An antibody approaching this site on a DUF6233 domain-containing protein from Streptomyces has to satisfy mixed chemistry. Tryptophan, leucine, proline and valine offer nonpolar surface, while nearby arginines and backbone groups need polar partners to replace the water they lose.

Target sequence: MNDLPADLPRLHVIRTWLDLQLQTVDEAIRAAEQQAEEDAAAPGWWVQWRRRRIGRPRTGVLHRTGCWLPGTPDLTATELVAALAEHGDRIETCPVCQPDRPEA

Starting antibody Fv: VH: QVQLVESGGGVVQPGRSLRLSCAASGFTFDNYNDHWVRQAPGKGLEWVALINQGGSVKYYADSVKGRFTISRDNSKNTVYLQVNTLRAEDTALYYCARLVGYSSGGEDILRAYWGQGTLVTVSS VL: QSVLTQPPSVSAAPGQMVTISCSGSSSDINFIFGSWYQHLPGTAPKLLIYDSDDRASGIPDRFSGSKSGTSVTLGITGLQTGDEADYYCGTVDSKDKSEVFGGGTKLTVL

In silico complex, binder last:
Amino acid sequence: MNDLPADLPRLHVIRTWLDLQLQTVDEAIRAAEQQAEEDAAAPGWWVQWRRRRIGRPRTGVLHRTGCWLPGTPDLTATELVAALAEHGDRIETCPVCQPDRPEA
Amino acid sequence: QVQLVESGGGVVQPGRSLRLSCAASGFTFDNYNDHWVRQAPGKGLEWVALINQGGSVKYYADSVKGRFTISRDNSKNTVYLQVNTLRAEDTALYYCARLVGYSSGGEDILRAYWGQGTLVTVSS
Amino acid sequence: QSVLTQPPSVSAAPGQMVTISCSGSSSDINFIFGSWYQHLPGTAPKLLIYDSDDRASGIPDRFSGSKSGTSVTLGITGLQTGDEADYYCGTVDSKDKSEVFGGGTKLTVL
Repeated sequence: MNDLPADLPRLHVIRTWLDLQLQTVDEAIRAAEQQAEEDAAAPGWWVQWRRRRIGRPRTGVLHRTGCWLPGTPDLTATELVAALAEHGDRIETCPVCQPDRPEA
Repeated sequence: QVQLVESGGGVVQPGRSLRLSCAASGFTFDNYNDHWVRQAPGKGLEWVALINQGGSVKYYADSVKGRFTISRDNSKNTVYLQVNTLRAEDTALYYCARLVGYSSGGEDILRAYWGQGTLVTVSS
Repeated sequence: QSVLTQPPSVSAAPGQMVTISCSGSSSDINFIFGSWYQHLPGTAPKLLIYDSDDRASGIPDRFSGSKSGTSVTLGITGLQTGDEADYYCGTVDSKDKSEVFGGGTKLTVL
């Protein structure tokens, strides 16, 4: 149950080793948090615009990264919110990839 | 312009395996997915499998799940179909096709390129 | 069980018009990404129509696509003898994330 030595010198060696392990974990946590922030800022959506019809507003289909149809994700969450505000319900949701929508 | 050339077909016994290849030439700026589509003698087209450009997204028809594996080597611009545990009903002309995504510049346009096919015959 | 149903054959004279229908058998069939392919004997299939009503590059405007309810239709006007081919509809089954084709329609130009 209690595996710790009773003497101060060995207790201090153990503490120093644990501090080094914590430092390694803290560095890994910081790297993971930075990667998650970079991923959240990356473009993750794209709009497939339908062929424009004379005299009619533009319509499209919203896709997520990794959809069945090939496309280049070029909208961040902020840019998508702006596009949805401009075009409203004229942008439909792809039934295959079923993209999530960020909050307005 | 993209050109696709399939290879690796042949006559094999049931239960054996083949690896089909689809070599692409030409440059593609836009995103694309690659497909395998087959046609059995006297039958219509049957979709078999899809792989995306990066190789991380793969889909299979129910008729081939667990037996066929699609893969790609982007350094060779080549898509593969490993066809295992072959059955008589897998006898078909196997096409590869590249579906190139929507281009920039005003209208989104989908383009499709097809090879001429490679024949797989499963005969005992 | 999603089967796309096409007529097995259609025919008309040169210069006339035909339509080829394609119906899905369940609500899992979605034609938002409906397609039409021409398959001439001895050649690779060729994309005619995508997204139900958009012509592929290089396809003449006498080929048209439309969607109505749970079906799509290919229209061909000004028929030419070179239009004799098999025609396939296709779409995506959104539940299984798989592509499906119809059984094909043989067009004869008499």

All structures and binding effects here are computed, and none is measured. Numbering runs sequentially along each chain, and residues without a heavy-chain or light-chain label belong to the target.

At the start, heavy-chain CDR1 and CDR2 meet the target loop from Trp68 to Thr72, and heavy-chain CDR3 reaches the strand around Trp49. Light-chain CDR1 and CDR3 cover Pro95 and Val96, while acidic light-chain CDR2 faces Arg51 and Arg53. This design is the initial running best, and each candidate is built on and compared with the running best of the moment.

The first candidate changes heavy-chain glycine 101 to proline, tyrosine 102 to phenylalanine and glycine 106 to lysine, all in CDR3. Predicted binding is about the same. The proline packs against Pro70, but the phenylalanine gives up the tyrosine's packing on Trp46, Gln48 and Leu69, and the lysine finds no stable partner. Gains and losses may cancel, and the substitutions are dropped.

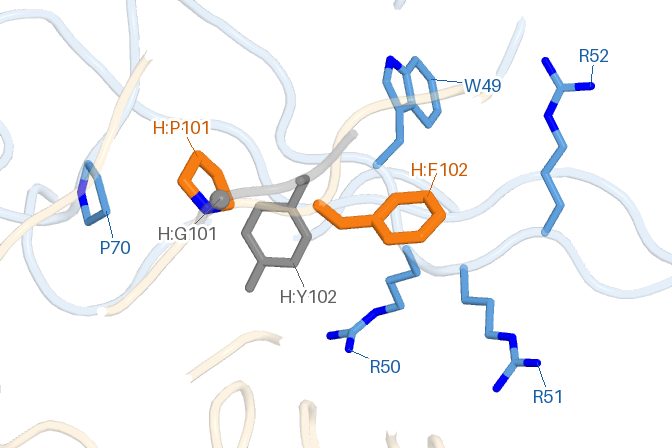
Heavy-chain tyrosine 102 to phenylalanine and glycine 101 to proline near Trp49, Arg50 and Pro70, with old side chains gray (overlaid on the new pose), new ones orange and target residues blue. Each close-up shows one of several predicted models, with close polar atoms joined by dashes; the discussion ignores those that don't recur across predictions.

Changing heavy-chain tyrosine 32 to methionine in CDR1, together with tyrosine 102 to aspartate, also leaves predicted binding level. The methionine loses a marginal contact with Pro70, and the aspartate only grazes that residue. Removing the ring at heavy-chain 102 has little apparent cost, suggesting that its packing is dispensable.

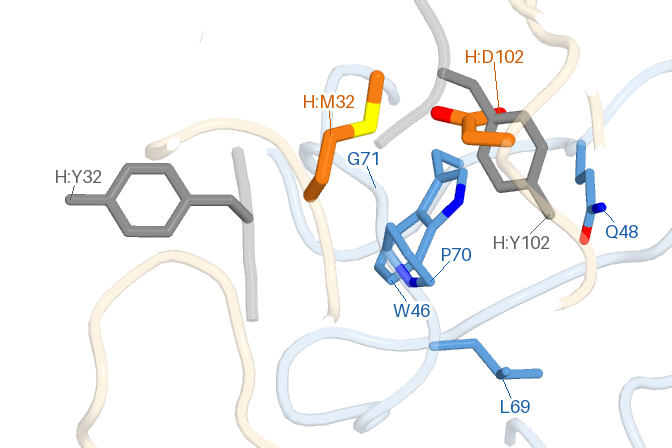
Heavy-chain tyrosine 102 to aspartate and tyrosine 32 to methionine, with Trp46, Gln48, Leu69 and Pro70.

Heavy-chain leucine 50 to isoleucine, in CDR2, makes no appreciable difference to predicted binding. Both isomers lie against Trp68, whose broad indole ring seems to accept either branching pattern. The leucine stays.

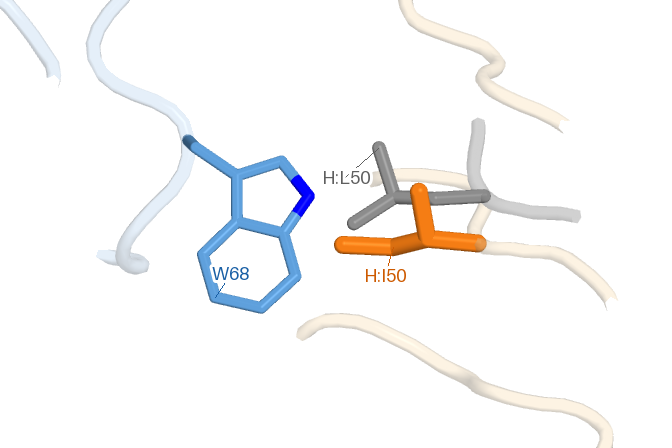
Heavy-chain leucine 50 to isoleucine beside Trp68.

With heavy-chain aspartate 108 to glutamate, in CDR3, binding is predicted to hold steady. The aspartate packs on Trp49 and hydrogen-bonds to its backbone, whereas the longer glutamate makes no lasting contact. The aspartate's interaction may therefore be worth little.

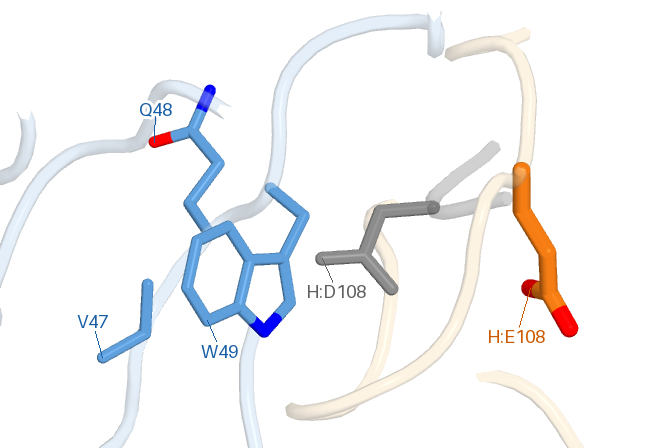
Heavy-chain aspartate 108 to glutamate near Gln48 and Trp49.

Heavy-chain aspartate 108 to threonine is predicted to improve binding. Threonine keeps a hydrogen bond to the Trp49 backbone and adds main-chain pairing with the same residue. Its branched side chain favors an extended backbone, which plausibly suits a strand edge better than either acid does. This candidate becomes the running best.

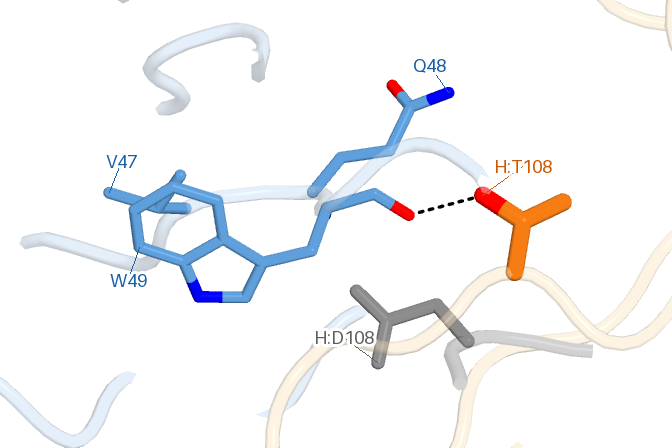
Heavy-chain aspartate 108 to threonine beside Val47, Gln48 and Trp49.

The next candidate combines heavy-chain tyrosine 32 to leucine, heavy-chain glycine 105 to tyrosine and light-chain phenylalanine 33 to leucine, and is predicted to impair binding. The complex cannot be modelled reliably, so the new contacts are unknown. The heavy-chain positions had little or no contact, while the light-chain CDR1 phenylalanine lay across Val61, His63, Leu69, Cys94 and Pro95. Losing that ring is a reasonable suspect, though its effect is not isolated.

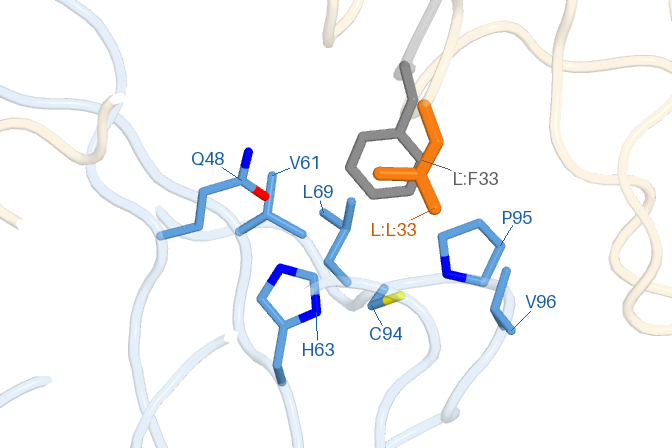
Light-chain phenylalanine 33 to leucine, with Val61, His63, Leu69, Cys94 and Pro95.

Heavy-chain glycine 101 to serine, glutamate 107 to tyrosine and leucine 110 to phenylalanine, all in CDR3, are together predicted to improve binding greatly. These positions previously made at most glancing contact. Now the serine packs on Pro70 and hydrogen-bonds to its backbone, and the phenylalanine covers Gln48, Leu69 and Pro70. The tyrosine lies along Trp49, Arg50 and Arg51 and hydrogen-bonds to Arg51, a natural role for an aromatic ring with a polar tip. The credit cannot be divided, and all three enter the running best.

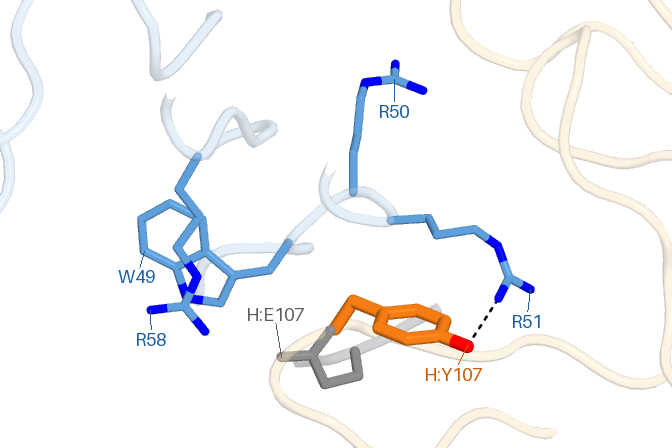
Heavy-chain glutamate 107 to tyrosine, with Trp49, Arg50, Arg51 and Arg58.

Pairing heavy-chain phenylalanine 29 to tyrosine with light-chain aspartate 54 to glutamate is predicted to improve binding further. Neither heavy-chain CDR1 ring has a stable target contact. In light-chain CDR2, the aspartate has by now nearly lost touch with Arg51, and the glutamate restores a salt bridge. Its extra reach is the likelier explanation, although an indirect effect of the tyrosine remains possible. Both are carried forward.

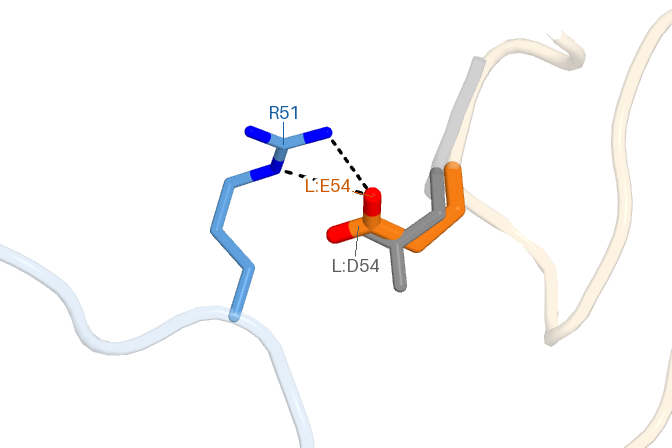
Light-chain aspartate 54 to glutamate facing Arg51.

Heavy-chain asparagine 33 to threonine, in CDR1, has little effect on predicted binding. Either residue hydrogen-bonds to the Trp68 backbone and packs on Pro70, so a small polar side chain appears sufficient. The asparagine remains.

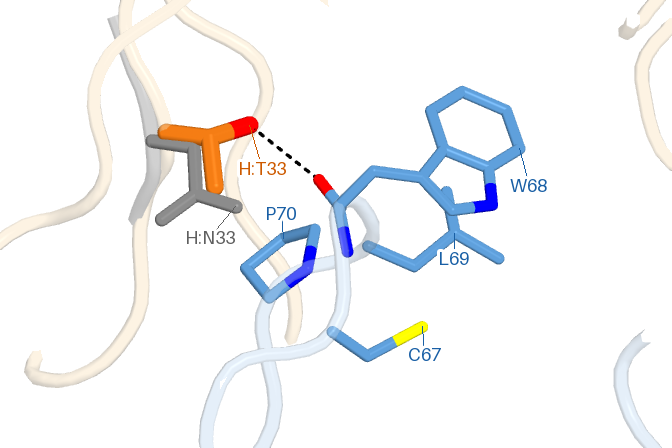
Heavy-chain asparagine 33 to threonine beside Trp68 and Pro70.

Heavy-chain serine 101 to arginine is predicted to impair binding severely. Arginine still touches Pro70 but loses the hydrogen bond to its backbone, and heavy-chain Asn31 lets go of Thr72. Glycine and proline were tolerated here earlier without that bond, so the arginine's bulk and charge probably contribute by disturbing the fit against this loop. Serine is kept.

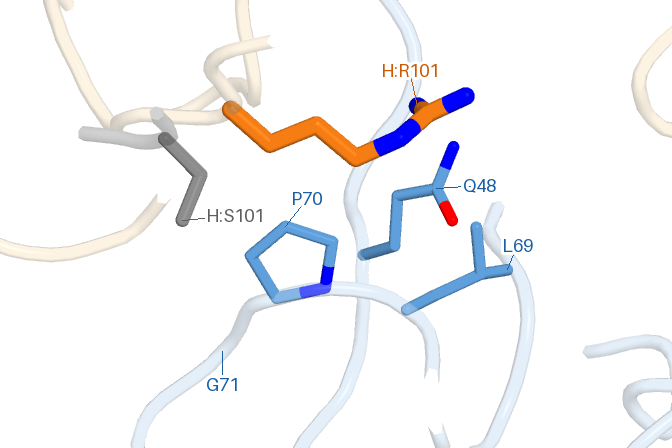
Heavy-chain serine 101 to arginine near Leu69, Pro70 and Gly71.

When heavy-chain valine 57 to glutamate, in CDR2, accompanies isoleucine 109 to valine, in CDR3, predicted binding hardly moves. The glutamate preserves packing on Gly66 and gains a salt bridge with Arg64. Neither residue at heavy-chain 109 engages the target, and the running best stands.

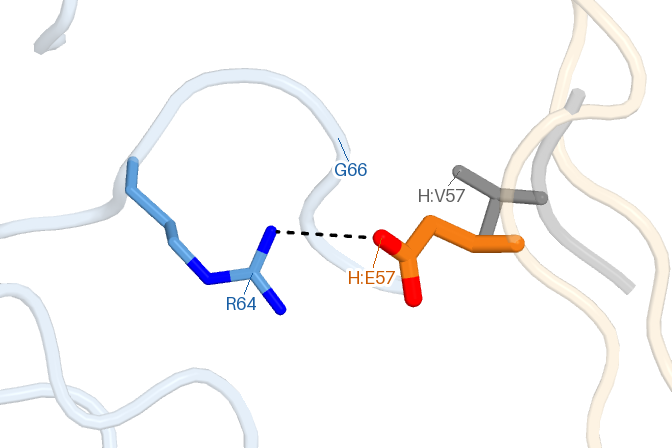
Heavy-chain valine 57 to glutamate, with Arg64 and Gly66.

Heavy-chain tyrosine 59 to leucine, in CDR2, plus light-chain glutamate 99 to methionine, in CDR3, gives a similar binding prediction to the running best. Both original residues pack on Trp68. The leucine largely withdraws while the methionine maintains contact, so this side of the tryptophan seems tolerant, unless opposing effects cancel.

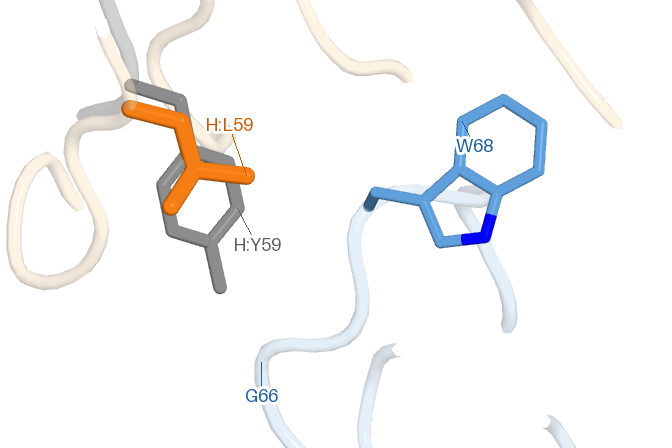
Heavy-chain tyrosine 59 to leucine near Gly66 and Trp68.

On its own, heavy-chain valine 57 to glutamate leaves predicted binding essentially unchanged. The Arg64 salt bridge forms again, with Gly66 packing intact. Pairing charges means partly stripping them of water, a cost that may offset the attraction here. Valine is retained.

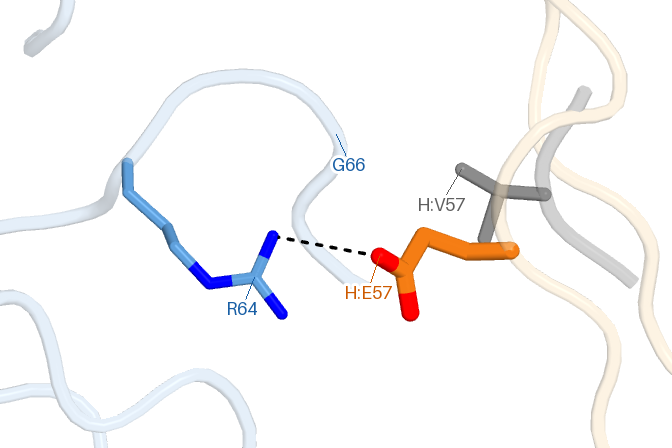
Heavy-chain valine 57 to glutamate as a single substitution, beside Arg64 and Gly66.

Light-chain isoleucine 32 to leucine, in CDR1, is predicted to be roughly neutral for binding. Leucine keeps the nonpolar contacts with Val61 and Pro95 and loses the one with Glu92, which appears to matter little. It is not adopted.

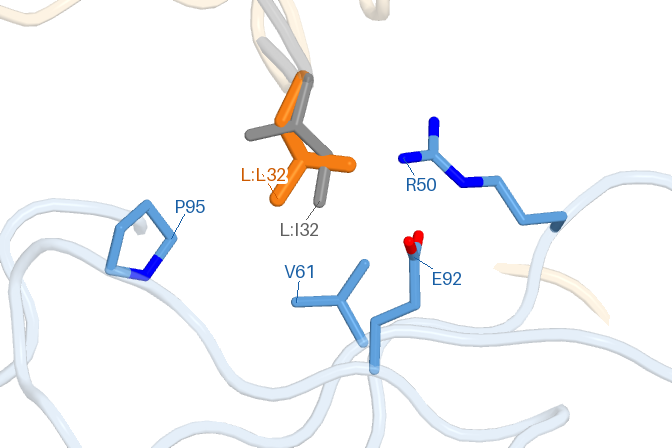
Light-chain isoleucine 32 to leucine, with Val61, Glu92 and Pro95.

Nearby, light-chain asparagine 30 to phenylalanine neither improves nor impairs predicted binding appreciably. Asparagine rests against Pro95, but the larger ring finds no settled contact. Added hydrophobic surface presumably helps only where it can be buried, and asparagine stays.

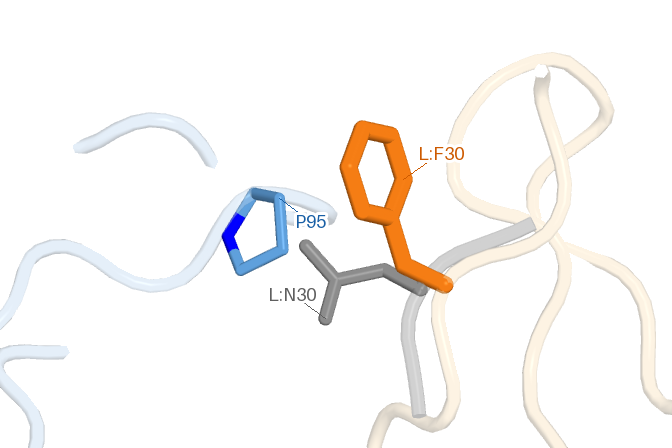
Light-chain asparagine 30 to phenylalanine near Pro95.

Another candidate brings together heavy-chain leucine 50 to glycine, heavy-chain serine 101 to aspartate and light-chain isoleucine 32 to leucine. It is predicted to impair binding sharply. Glycine abandons Trp68, aspartate touches Pro70 without the serine's hydrogen bond, and the light-chain leucine holds only Val61. Heavy-chain Asn31 and Thr108 also lose backbone hydrogen bonds to Thr72 and Trp49, respectively. Since the light-chain substitution was neutral alone, suspicion falls on the heavy-chain pair, whose effects cannot be separated. All three are discarded.

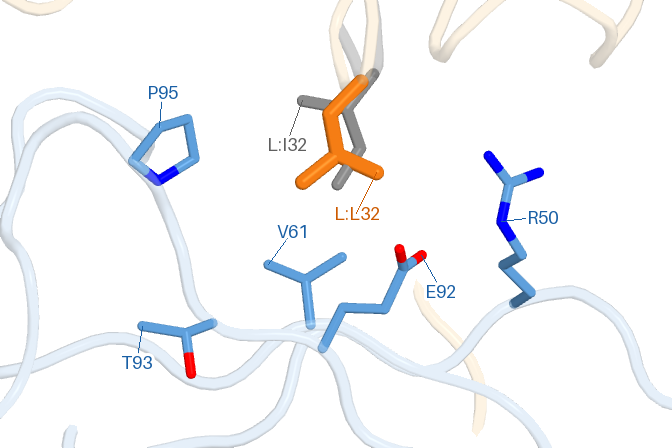
Light-chain isoleucine 32 to leucine in this combined candidate, with Val61, Glu92 and Pro95.

The best design overall carries heavy-chain Tyr29, Ser101, Tyr107, Thr108 and Phe110 with light-chain Glu54. Its interface is modelled with confidence, and it is predicted to bind far better than the starting antibody.

Final antibody Fv: VH: QVQLVESGGGVVQPGRSLRLSCAASGFTYDNYNDHWVRQAPGKGLEWVALINQGGSVKYYADSVKGRFTISRDNSKNTVYLQVNTLRAEDTALYYCARLVSYSSGGYTIFRAYWGQGTLVTVSS VL: QSVLTQPPSVSAAPGQMVTISCSGSSSDINFIFGSWYQHLPGTAPKLLIYDSDERASGIPDRFSGSKSGTSVTLGITGLQTGDEADYYCGTVDSKDKSEVFGGGTKLTVL

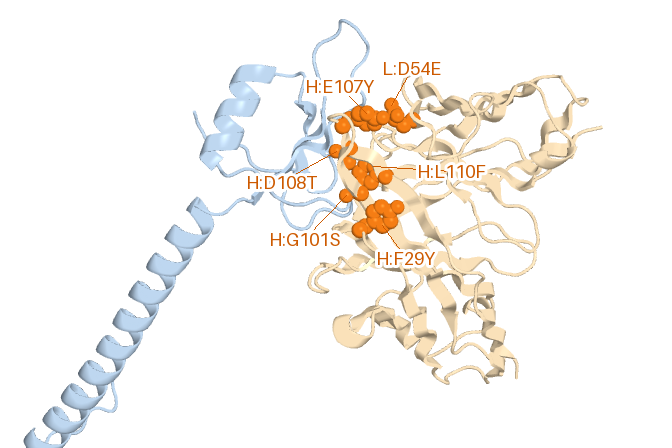
The final complex, with the target pale blue, the antibody pale orange and side chains that differ from the start as orange spheres.

The predictions favor a binder whose heavy-chain CDR3 engages both the Trp49 strand and the Pro70 loop. That means threonine at heavy-chain 108 for backbone hydrogen bonding and, as a group, a small hydroxyl side chain at 101 with aromatic rings at 107 and 110. Around this core, they support keeping a small polar residue at heavy-chain 33, an aliphatic one at heavy-chain 50 against Trp68, and heavy-chain Asn31 beside Thr72. On the light chain, they favor an aliphatic residue at 32, probably phenylalanine at 33, and an acid at 54 long enough to reach Arg51.

They argue against arginine at heavy-chain 101 and, less directly, against aspartate there, glycine at heavy-chain 50 and a smaller side chain at light-chain 33. A salt bridge to Arg64 or a ring at light-chain 30 brings no clear predicted gain, so the priority is close packing and backbone hydrogen bonding around Trp49 and Pro70.